# Design review: a minibinder against a bacterial FMN reductase

The target was a bacterial NADPH-dependent FMN reductase, an enzyme that reduces flavin mononucleotide. The sequence used may represent only one domain.

Target sequence: MRSALVISGSPSLTSRTAALGDHVLGALAARGLSARHIRVRELPAEPLIAADRSSPPVAEALGLLREAEGVVFVTPTYQAAYSGLLKLFLDLLPQTALAEKAVLPLATGGTLAHVLMLDYALRPVLHALGARHSVQACFVTESAIDVSSPGFVTDVRQAELLEQGLDAFCAAIASVSPAPGPRDGVGEAARPRVAVDRPGRETALALGGGERDA

The starting design was a helical minibinder of 66 residues: SDEAEEYREFMDQFGERNGILPGDNDEEFERRFFEHLRRTYRQYGIDDEEIEEAEDLYRDAFRRLR

This is the structural model for those sequences.
């Protein structure tokens, strides 16, 4: 089964950005992917600030990223850019962390007028991390998110664009040529979030980020 | 907070990337920026009504920058 990782960078406990991450998690599972959701705010703050890759919850998150065939980044728009919290996580990654992965960038914000942050701020940092299979980013306004609605994204056009982005992301995962995983319907799909509290192990993280050598 | 500051930041980044300063030739800067804005928004699938709304926000920020 193909694997995906959702990483959301909102500092808020009751974040629409994190809720969008959960919605995407479910939508990827419905498409037959094994998916996990990491909320960066749930990682321990001192290791993030100190760039301590060996802290067990951080090491686990980096391991999930290393093994994922695709990554969805979900960020609020802060100061015309992605969140600083997301950047703390991105700063832990090796230079080529995204080279072998499909990438879907998603942003939330108060108005579509902020959509330029995708091209001016978010995509350049993902490109610097080696992203070569990044699909068209999506912007979802906070007013279009209704966590109690069956559709979740209540603006018809934004919902349509998100569905197209998810379809393109799944197609991009197929094109990065991973070995086929277990058949669709393996029971690990549909994890709504990563349990990153205290896995109880220490691991030195390997370098390399999944680039081939030879 | 005043979102106009964020719109001005995007306009400043456009100007820096394209070697055109708003104070030197505001008419040419405005024409090139709004052409870029409309093209980018269409690429992201944003409809014309929402593009017009965004253009109004950026024009207001541009006037206040001057």
């Amino acid at each position: 089964m193909r694997s995906a990782l959702v990483i959301s960078g909102s500092p808020s406990l009751t974040s629409r950005t994190a809720a969008l991450g959960d919605h995407v998690l479910g939508a990827l599972a419905a498409r037959g992917l094994s998916a996990r959701h990491i909320r960066v705010r749930e990682l321990p703050a001192e290791p993030l600030i100190a760039a301590d890759r060996s802290s067990p919850p951080v090491a686990e998150a980096l391991g999930l990223l290393r093994e994922a065939e695709g990554v969805v980044f979900v960020t609020p728009t802060y100061q015309a850019a992605y969140s600083g919290l997301l950047k703390l996580f991105l700063d832990l990654l090796p230079q080529t962390a995204l080279a072998e992965k499909a990438v879907l960038p998603l942003a939330t914000g108060g108005t579509l007028a902020h959509v330029l942050m995708l091209d001016y701020a978010l995509r350049p940092v993902l490109h610097a991390l080696g992203a070569r299979h990044s699909v068209q980013a999506c912007f979802v306004t906070e007013s279009a998110i209704d966590v109690s609605s069956p559709g979740f994204v209540t603006d018809v056009r934004q919902a349509e664009l998100l569905e197209q982005g998810l379809d393109a992301f799944c197609a991009a995962i197929a094109s990065v040529s991973p070995a086929p995983g277990p058949r669709d319907g393996v029971g690990e799909a549909a994890r709504p979030r990563v349990a990153v509290d205290r896995p109880g192990r220490e691991t030195a993280l390997a370098l390399g980020g999944g680039e081939r050598d030879a | 907070s005043d979102e106009a500051e964020e719109y001005r930041e995007f306009m400043d980044q456009f100007g820096e990337r394209n070697g055109i300063l708003p104070g030197d030739n505001d008419e040419e800067f405005e024409r090139r920026f709004f052409e870029h804005l409309r093209r980018t928004y269409r690429q992201y699938g944003i409809d014309d009504e929402e593009i017009e709304e965004a253009e109004d926000l950026y024009r207001d920020a541009f006037r206040r920058l001057r």

The site on the target centred on a largely helical stretch from Leu112 to Tyr120. Around it lay the loop residues Gln79, Ala80, Thr111, Gln136, Ala137 and Asp155, and the helical Arg157. All structures and binding changes described here were predicted by computation, not observed in experiments.

## 1. p.Glu6Lys

Glu6, in the binder's first helix, lay against the target's Ala80 and His114 and hydrogen-bonded to the histidine. Applied to the starting design, p.Glu6Lys yielded a binder predicted to be looser, and it was discarded.

Lys6 only grazed Gln79 and Ala80 and no longer reached His114. Further away, the hydrogen bonds from the binder's Tyr41 to the target's Leu112 and from its Gly45 to Arg157 disappeared. A long, positively charged side chain was probably a poor partner for the histidine.

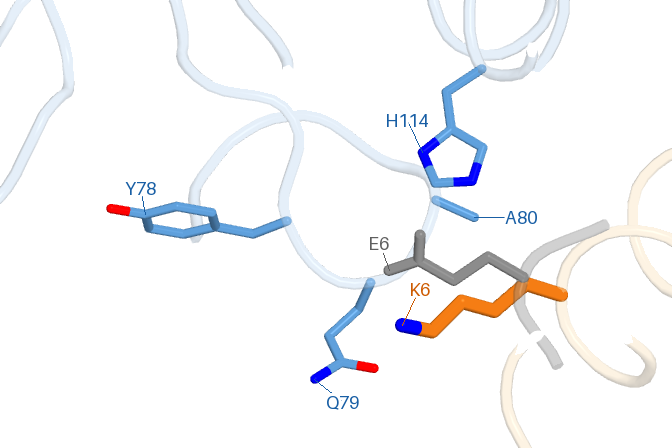
Binder p.Glu6Lys near the target's Gln79, Ala80 and His114, with the old side chain in gray, the new one in orange and target residues in blue. Only one of the repeated predictions is pictured each time, with dashes for its possible hydrogen bonds; a bond that most other predictions lack is treated as absent in the text.

## 2. p.Glu9Gln and p.Tyr44Leu

The binder's Glu9, in the first helix, had no stable contact with the target. Tyr44, in the second, nestled among the target's Val115, Leu118, Asp119, Gln136 and Ala137 and hydrogen-bonded to Asp119. This variant was dropped, as it was predicted to bind much worse.

Gln9 merely brushed Gln79 and Ala80, while Leu44 lost touch with Leu118 and Asp119. Leucine lacks both the reach and the hydroxyl of tyrosine, which made it the likelier cause, although neither substitution was tested alone.

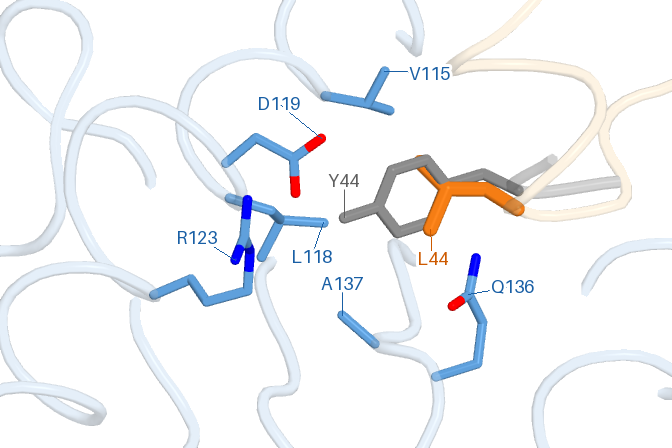
Binder p.Tyr44Leu among the target's Val115, Leu118, Asp119, Gln136 and Ala137.

## 3. p.Glu6Gln

This trial returned to the binder's Glu6, which touched the target's Ala80 and hydrogen-bonded to His114. Predicted affinity following p.Glu6Gln turned out higher, and the variant became the best design so far.

Gln6 kept the hydrogen bond to His114 and rested against Gln79 and Ala80. Glutamine has nearly the shape of glutamate, but it is neutral and can both donate and accept hydrogen bonds. Taken with the lysine result, this suggested that the spot suited an uncharged polar group better than either charge.

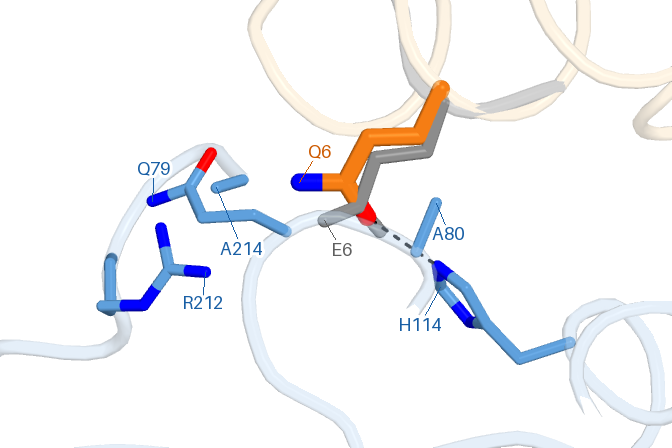
Binder p.Glu6Gln beside the target's Gln79, Ala80 and His114, with the old binder laid onto the new pose.

## 4. p.Gln13Met

Gln13, in the binder's first helix, leaned against the target's Tyr120. Introducing p.Gln13Met gave a looser binder in the model, so glutamine stayed.

Met13 touched the same tyrosine, and the contacts did not explain the loss. Methionine often sits well against aromatic rings, but here it found no additional partner.

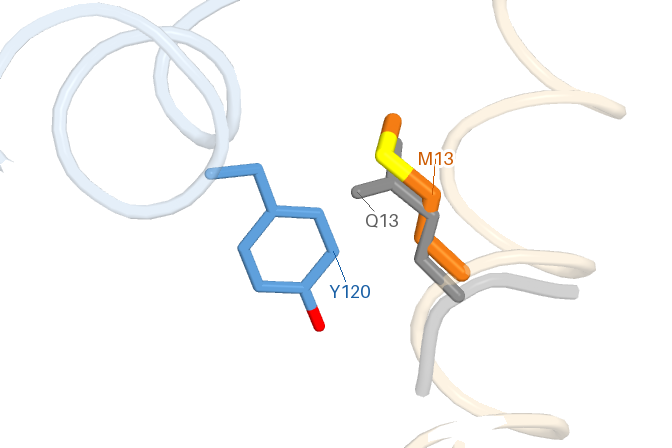
Binder p.Gln13Met next to the target's Tyr120.

## 5. p.Phe10Thr and p.Tyr58Asp

The binder's Phe10, in the first helix, sat among the target's Ala80, His114, Leu116, Met117 and Tyr120. Tyr58, in the third helix, touched Ala113 and Leu116 and hydrogen-bonded to the Ala113 backbone. The double variant was rejected, with far weaker predicted binding.

No reliable bound structure emerged, so the new contacts could not be read. Trading aromatic rings for small polar side chains presumably stripped away much nonpolar surface, but this trial could not apportion the loss.

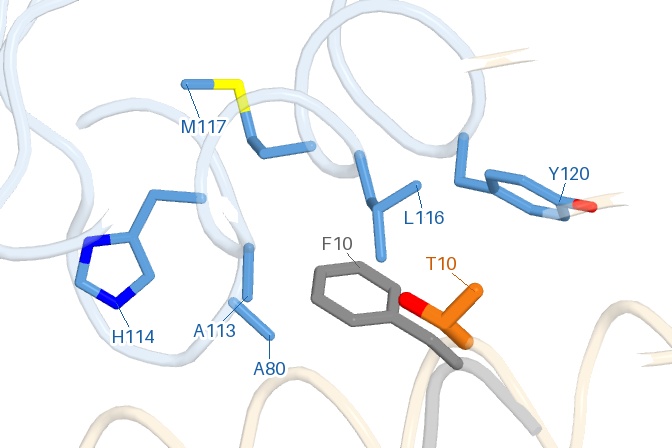
Binder p.Phe10Thr with the target's Ala80, His114, Leu116, Met117 and Tyr120.

## 6. p.Thr40Val

Thr40, in the binder's second helix, rested on the target's Leu116. Computed affinity after p.Thr40Val came out much lower, and the substitution was not kept.

Val40 still touched Leu116, while the binder's Gln6 lost its hydrogen bond to the target's His114. Valine is almost the same shape as threonine, with a methyl in place of the hydroxyl. That hydroxyl may have mattered near the target's Asp119, but the contacts did not account for so large a loss.

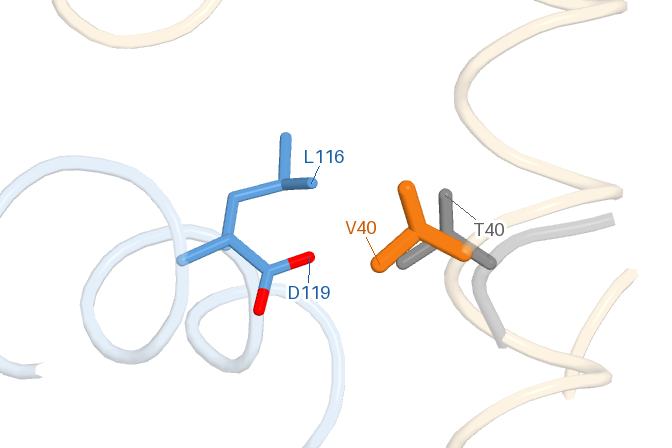
Binder p.Thr40Val near the target's Leu116 and Asp119.

## 7. p.Leu57Met

Leu57, in the binder's third helix, made only glancing contact with the target's Thr111 and Ala113. With p.Leu57Met, the design was expected to bind more loosely, and leucine was retained.

Met57 made the same faint contacts, so the interface offered no explanation. The more flexible methionine may have supported the binder's own fold less well.

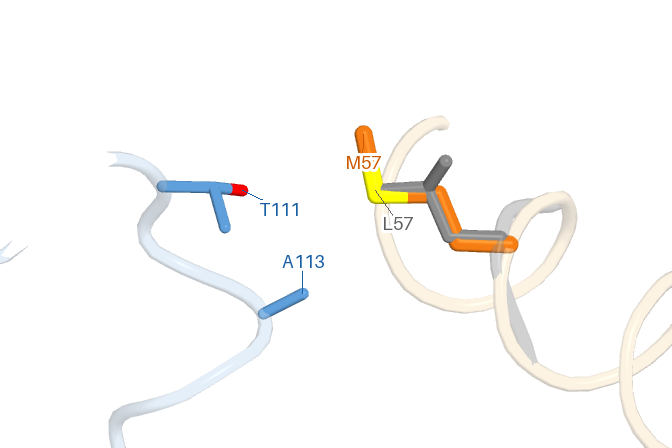
Binder p.Leu57Met near the target's Thr111 and Ala113.

## 8. p.Phe10Asp

This trial changed only the binder's Phe10, whose ring lay among the target's Ala80, His114, Leu116, Met117 and Tyr120. The p.Phe10Asp variant was dropped, being predicted to bind far worse.

Asp10 reached only Leu116. The binder's Tyr41 also came away from the target's Leu112, and its Gln6 from Gln79. A short carboxylate probably left this mostly nonpolar pocket unfilled and placed a charge where it was hard to solvate.

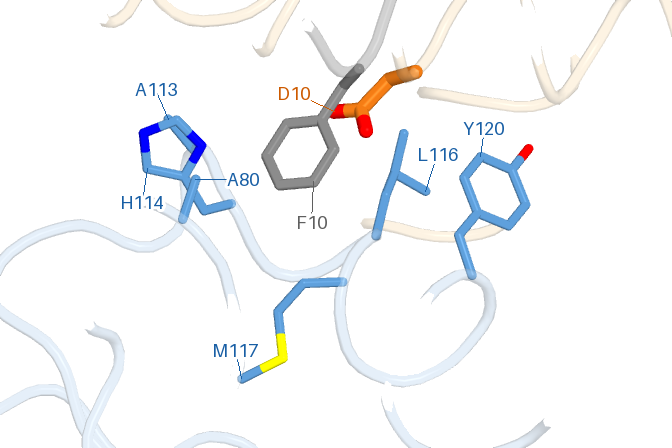
Binder p.Phe10Asp with the target's Ala80, His114, Leu116, Met117 and Tyr120.

## 9. p.Leu37Val

Leu37, in the binder's second helix, was in contact with the target's Leu116. Modelled affinity following p.Leu37Val turned out lower, leaving the best design so far unchanged.

Val37 made no lasting contact with the target, and the binder's Tyr41 lost its hold on Leu112. The first helix traded its Gln6 hydrogen bond to His114 for new ones to the target's Ala80 and Thr111, which did not compensate. Valine was probably too short to reach Leu116, and it also favors helices less than leucine does.

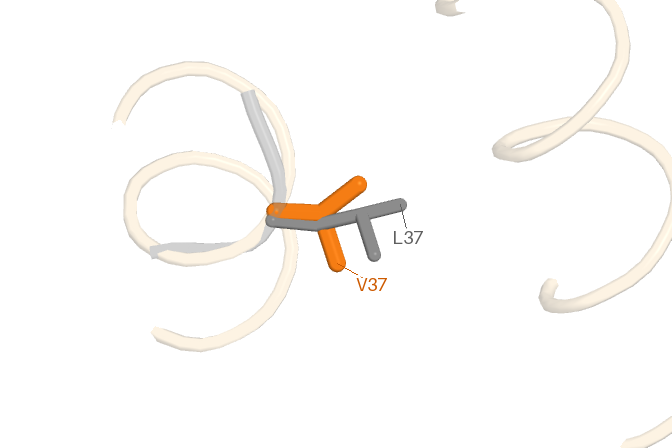
Binder p.Leu37Val with the old binder laid onto the new pose and no target residue close enough to be drawn.

## 10. p.Tyr58Lys

The binder's Tyr58 lay against the target's Ala113 and Leu116 and hydrogen-bonded to the Ala113 backbone. On its own, p.Tyr58Lys yielded a binder predicted to be much looser, and it was set aside.

The variant could not be placed on the target with confidence. The position seemed to need tyrosine's rigid ring and hydroxyl rather than a charged side chain, a reading also consistent with the aspartate in trial 5.

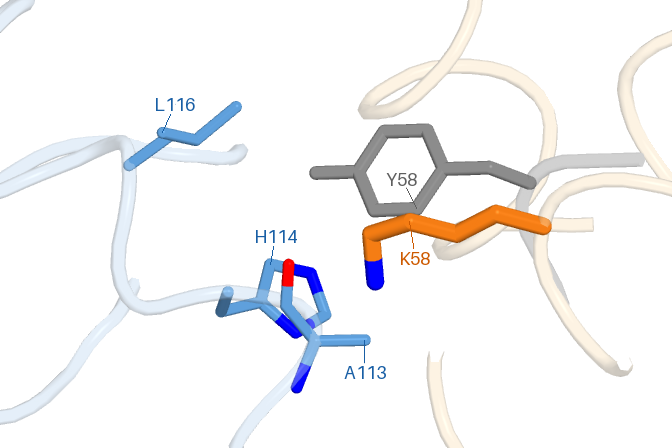
Binder p.Tyr58Lys near the target's Ala113, His114 and Leu116, with the variant laid onto the earlier design's pose.

## 11. p.Ile46Val

Ile46, in the loop between the binder's second and third helices, touched the target's Val115. The p.Ile46Val variant was predicted to bind much worse and was not carried forward.

Val46 touched Leu112 instead of Val115, and the binder's Tyr41 stopped resting on Leu112. Removing a single carbon apparently unsettled a closely fitted nonpolar cluster, although the loss was large for so modest a shift.

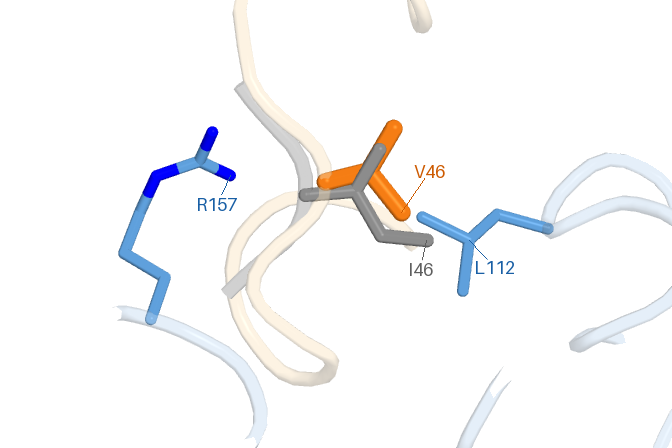
Binder p.Ile46Val near the target's Leu112 and Arg157, with the old binder laid onto the new pose.

## 12. p.Glu35Arg and p.Glu50Asp

The binder's Glu35, in the second helix, had no persistent target contact. Glu50, in the third, touched the target's Leu112 and sat near the similarly charged Asp155. Predicted affinity following the pair turned out higher, making this the best design so far.

Arg35 stayed clear of the target, and Asp50 kept the same neighbours. The binder's Gln6 moved its hydrogen bond from His114 to the Ala80 backbone, and its Tyr41 no longer lay against Ala113. These contacts did not explain the gain. A shorter acid may have eased repulsion from Asp155, or arginine may have helped by making this acidic binder less negative, but neither substitution could be credited alone.

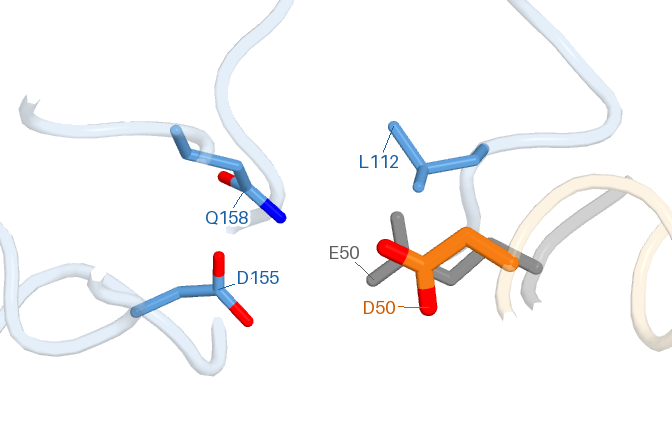
Binder p.Glu50Asp near the target's Leu112, Asp155 and Gln158.

## 13. p.Glu3Asn

Glu3, at the start of the binder's first helix, only skimmed the target's His114. Applied to the best design so far, p.Glu3Asn yielded a binder predicted to be tighter, and it was carried forward.

Asn3 settled against His114. The binder's Gln6 regained its hydrogen bond to that histidine, while giving up its packing there and its bond to Ala80. As at position 6, a neutral amide appeared to suit the surroundings of His114 better than an acid.

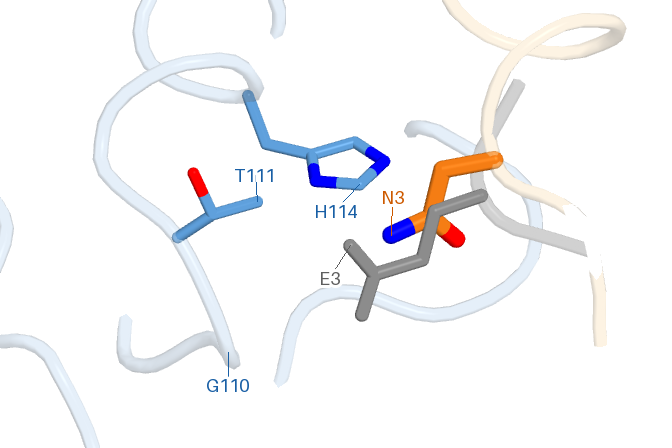
Binder p.Glu3Asn near the target's Gly110, Thr111 and His114.

## 14. p.Phe10Trp

The binder's Phe10 still occupied the pocket formed by the target's Ala80, His114, Leu116, Met117 and Tyr120. The p.Phe10Trp variant was dropped, with weaker computed binding.

Trp10 kept all those neighbours and added a hydrogen bond to the Ala80 backbone, as did the binder's Gln6. In the second helix, however, Gln43 lost its backbone hydrogen bond to the target's Gln136. The larger ring may have nudged the binder out of its best position. It cost less than aspartate had, suggesting a pocket that favored an aromatic ring of about phenylalanine's size.

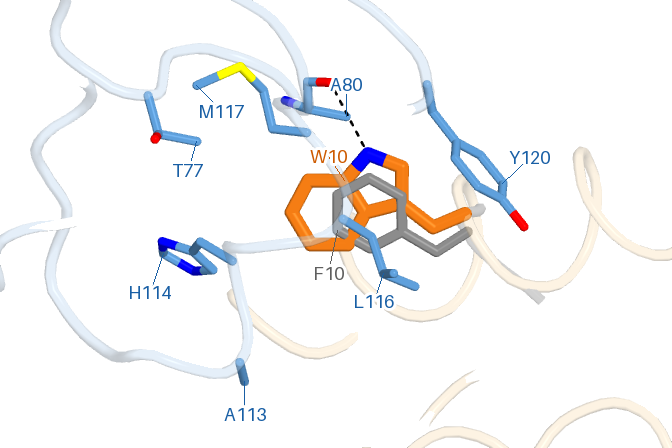
Binder p.Phe10Trp with the target's Ala80, His114, Leu116, Met117 and Tyr120.

## 15. p.Tyr7Ser and p.Gln43Asn

The binder's Tyr7, in the first helix, covered the target's Ala113 and His114, and Gln43, in the second, hydrogen-bonded through its backbone to Gln136. Predicted affinity following these substitutions turned out lower, and neither was kept.

Asn43 preserved the backbone bond. Ser7 hydrogen-bonded to His114 but lost the ring's packing, and the binder's Gln6 lost its packing against Gln79 and Ala80 and shifted its hydrogen bond from His114 to the Ala80 backbone. The missing ring was the more plausible cause, though it was not tested separately.

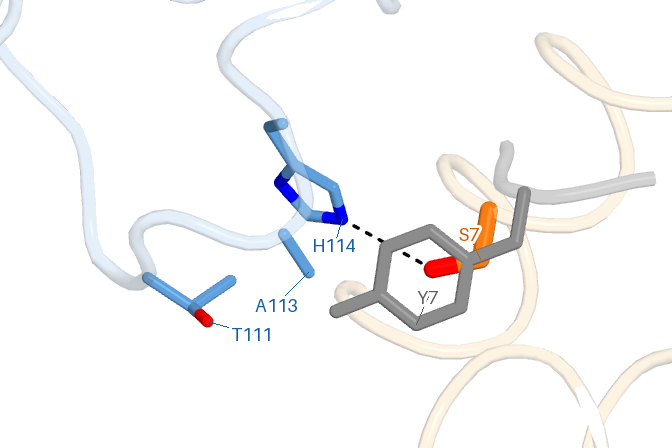
Binder p.Tyr7Ser near the target's Thr111, Ala113 and His114.

## The final design

The best design overall came from trial 13 and carried p.Glu3Asn, p.Glu6Gln, p.Glu35Arg and p.Glu50Asp. It was predicted to bind far better than the starting design, and its interface was modelled with confidence.

Final sequence: SDNAEQYREFMDQFGERNGILPGDNDEEFERRFFRHLRRTYRQYGIDDEDIEEAEDLYRDAFRRLR

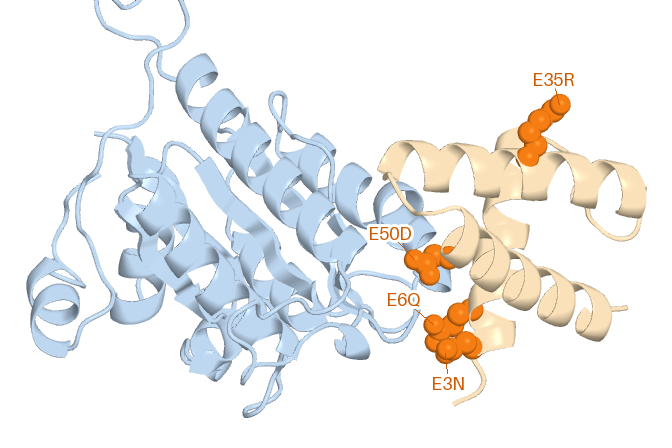
The whole final complex, with the target in pale blue, the binder in pale orange and the side chains that differ from the start as orange spheres.

## What the target wants from a binder

The predictions favored a closely fitted nonpolar core over the target's Leu112 to Tyr120 stretch. On the binder, that meant phenylalanine at position 10, leucine at 37 to reach Leu116, isoleucine at 46 against Val115, and tyrosine at 58 for the Ala113 backbone. Tyr7 and Tyr44 also looked worth keeping, though each was changed only as part of a pair. Tyr41, never varied, hydrogen-bonded to the backbone of the target's Leu112 and Ala113.

Around that core, the predictions favored neutral amides at binder positions 3 and 6 beside the target's His114, and Arg35 with Asp50 as a pair. In the final model, the binder's His36 and Arg17 also hydrogen-bonded to the target's Tyr120, and its Asp47 formed a salt bridge with Arg157, although none of these was varied.

The predictions argued against a charge at binder positions 6, 10 or 58, a shorter side chain at 37 or 46, and a larger ring at 10. They also disfavored methionine at 13 or 57 and, strongly, valine in place of Thr40. Neither a greasier side chain nor an extra hydrogen bond was enough to ensure better predicted binding.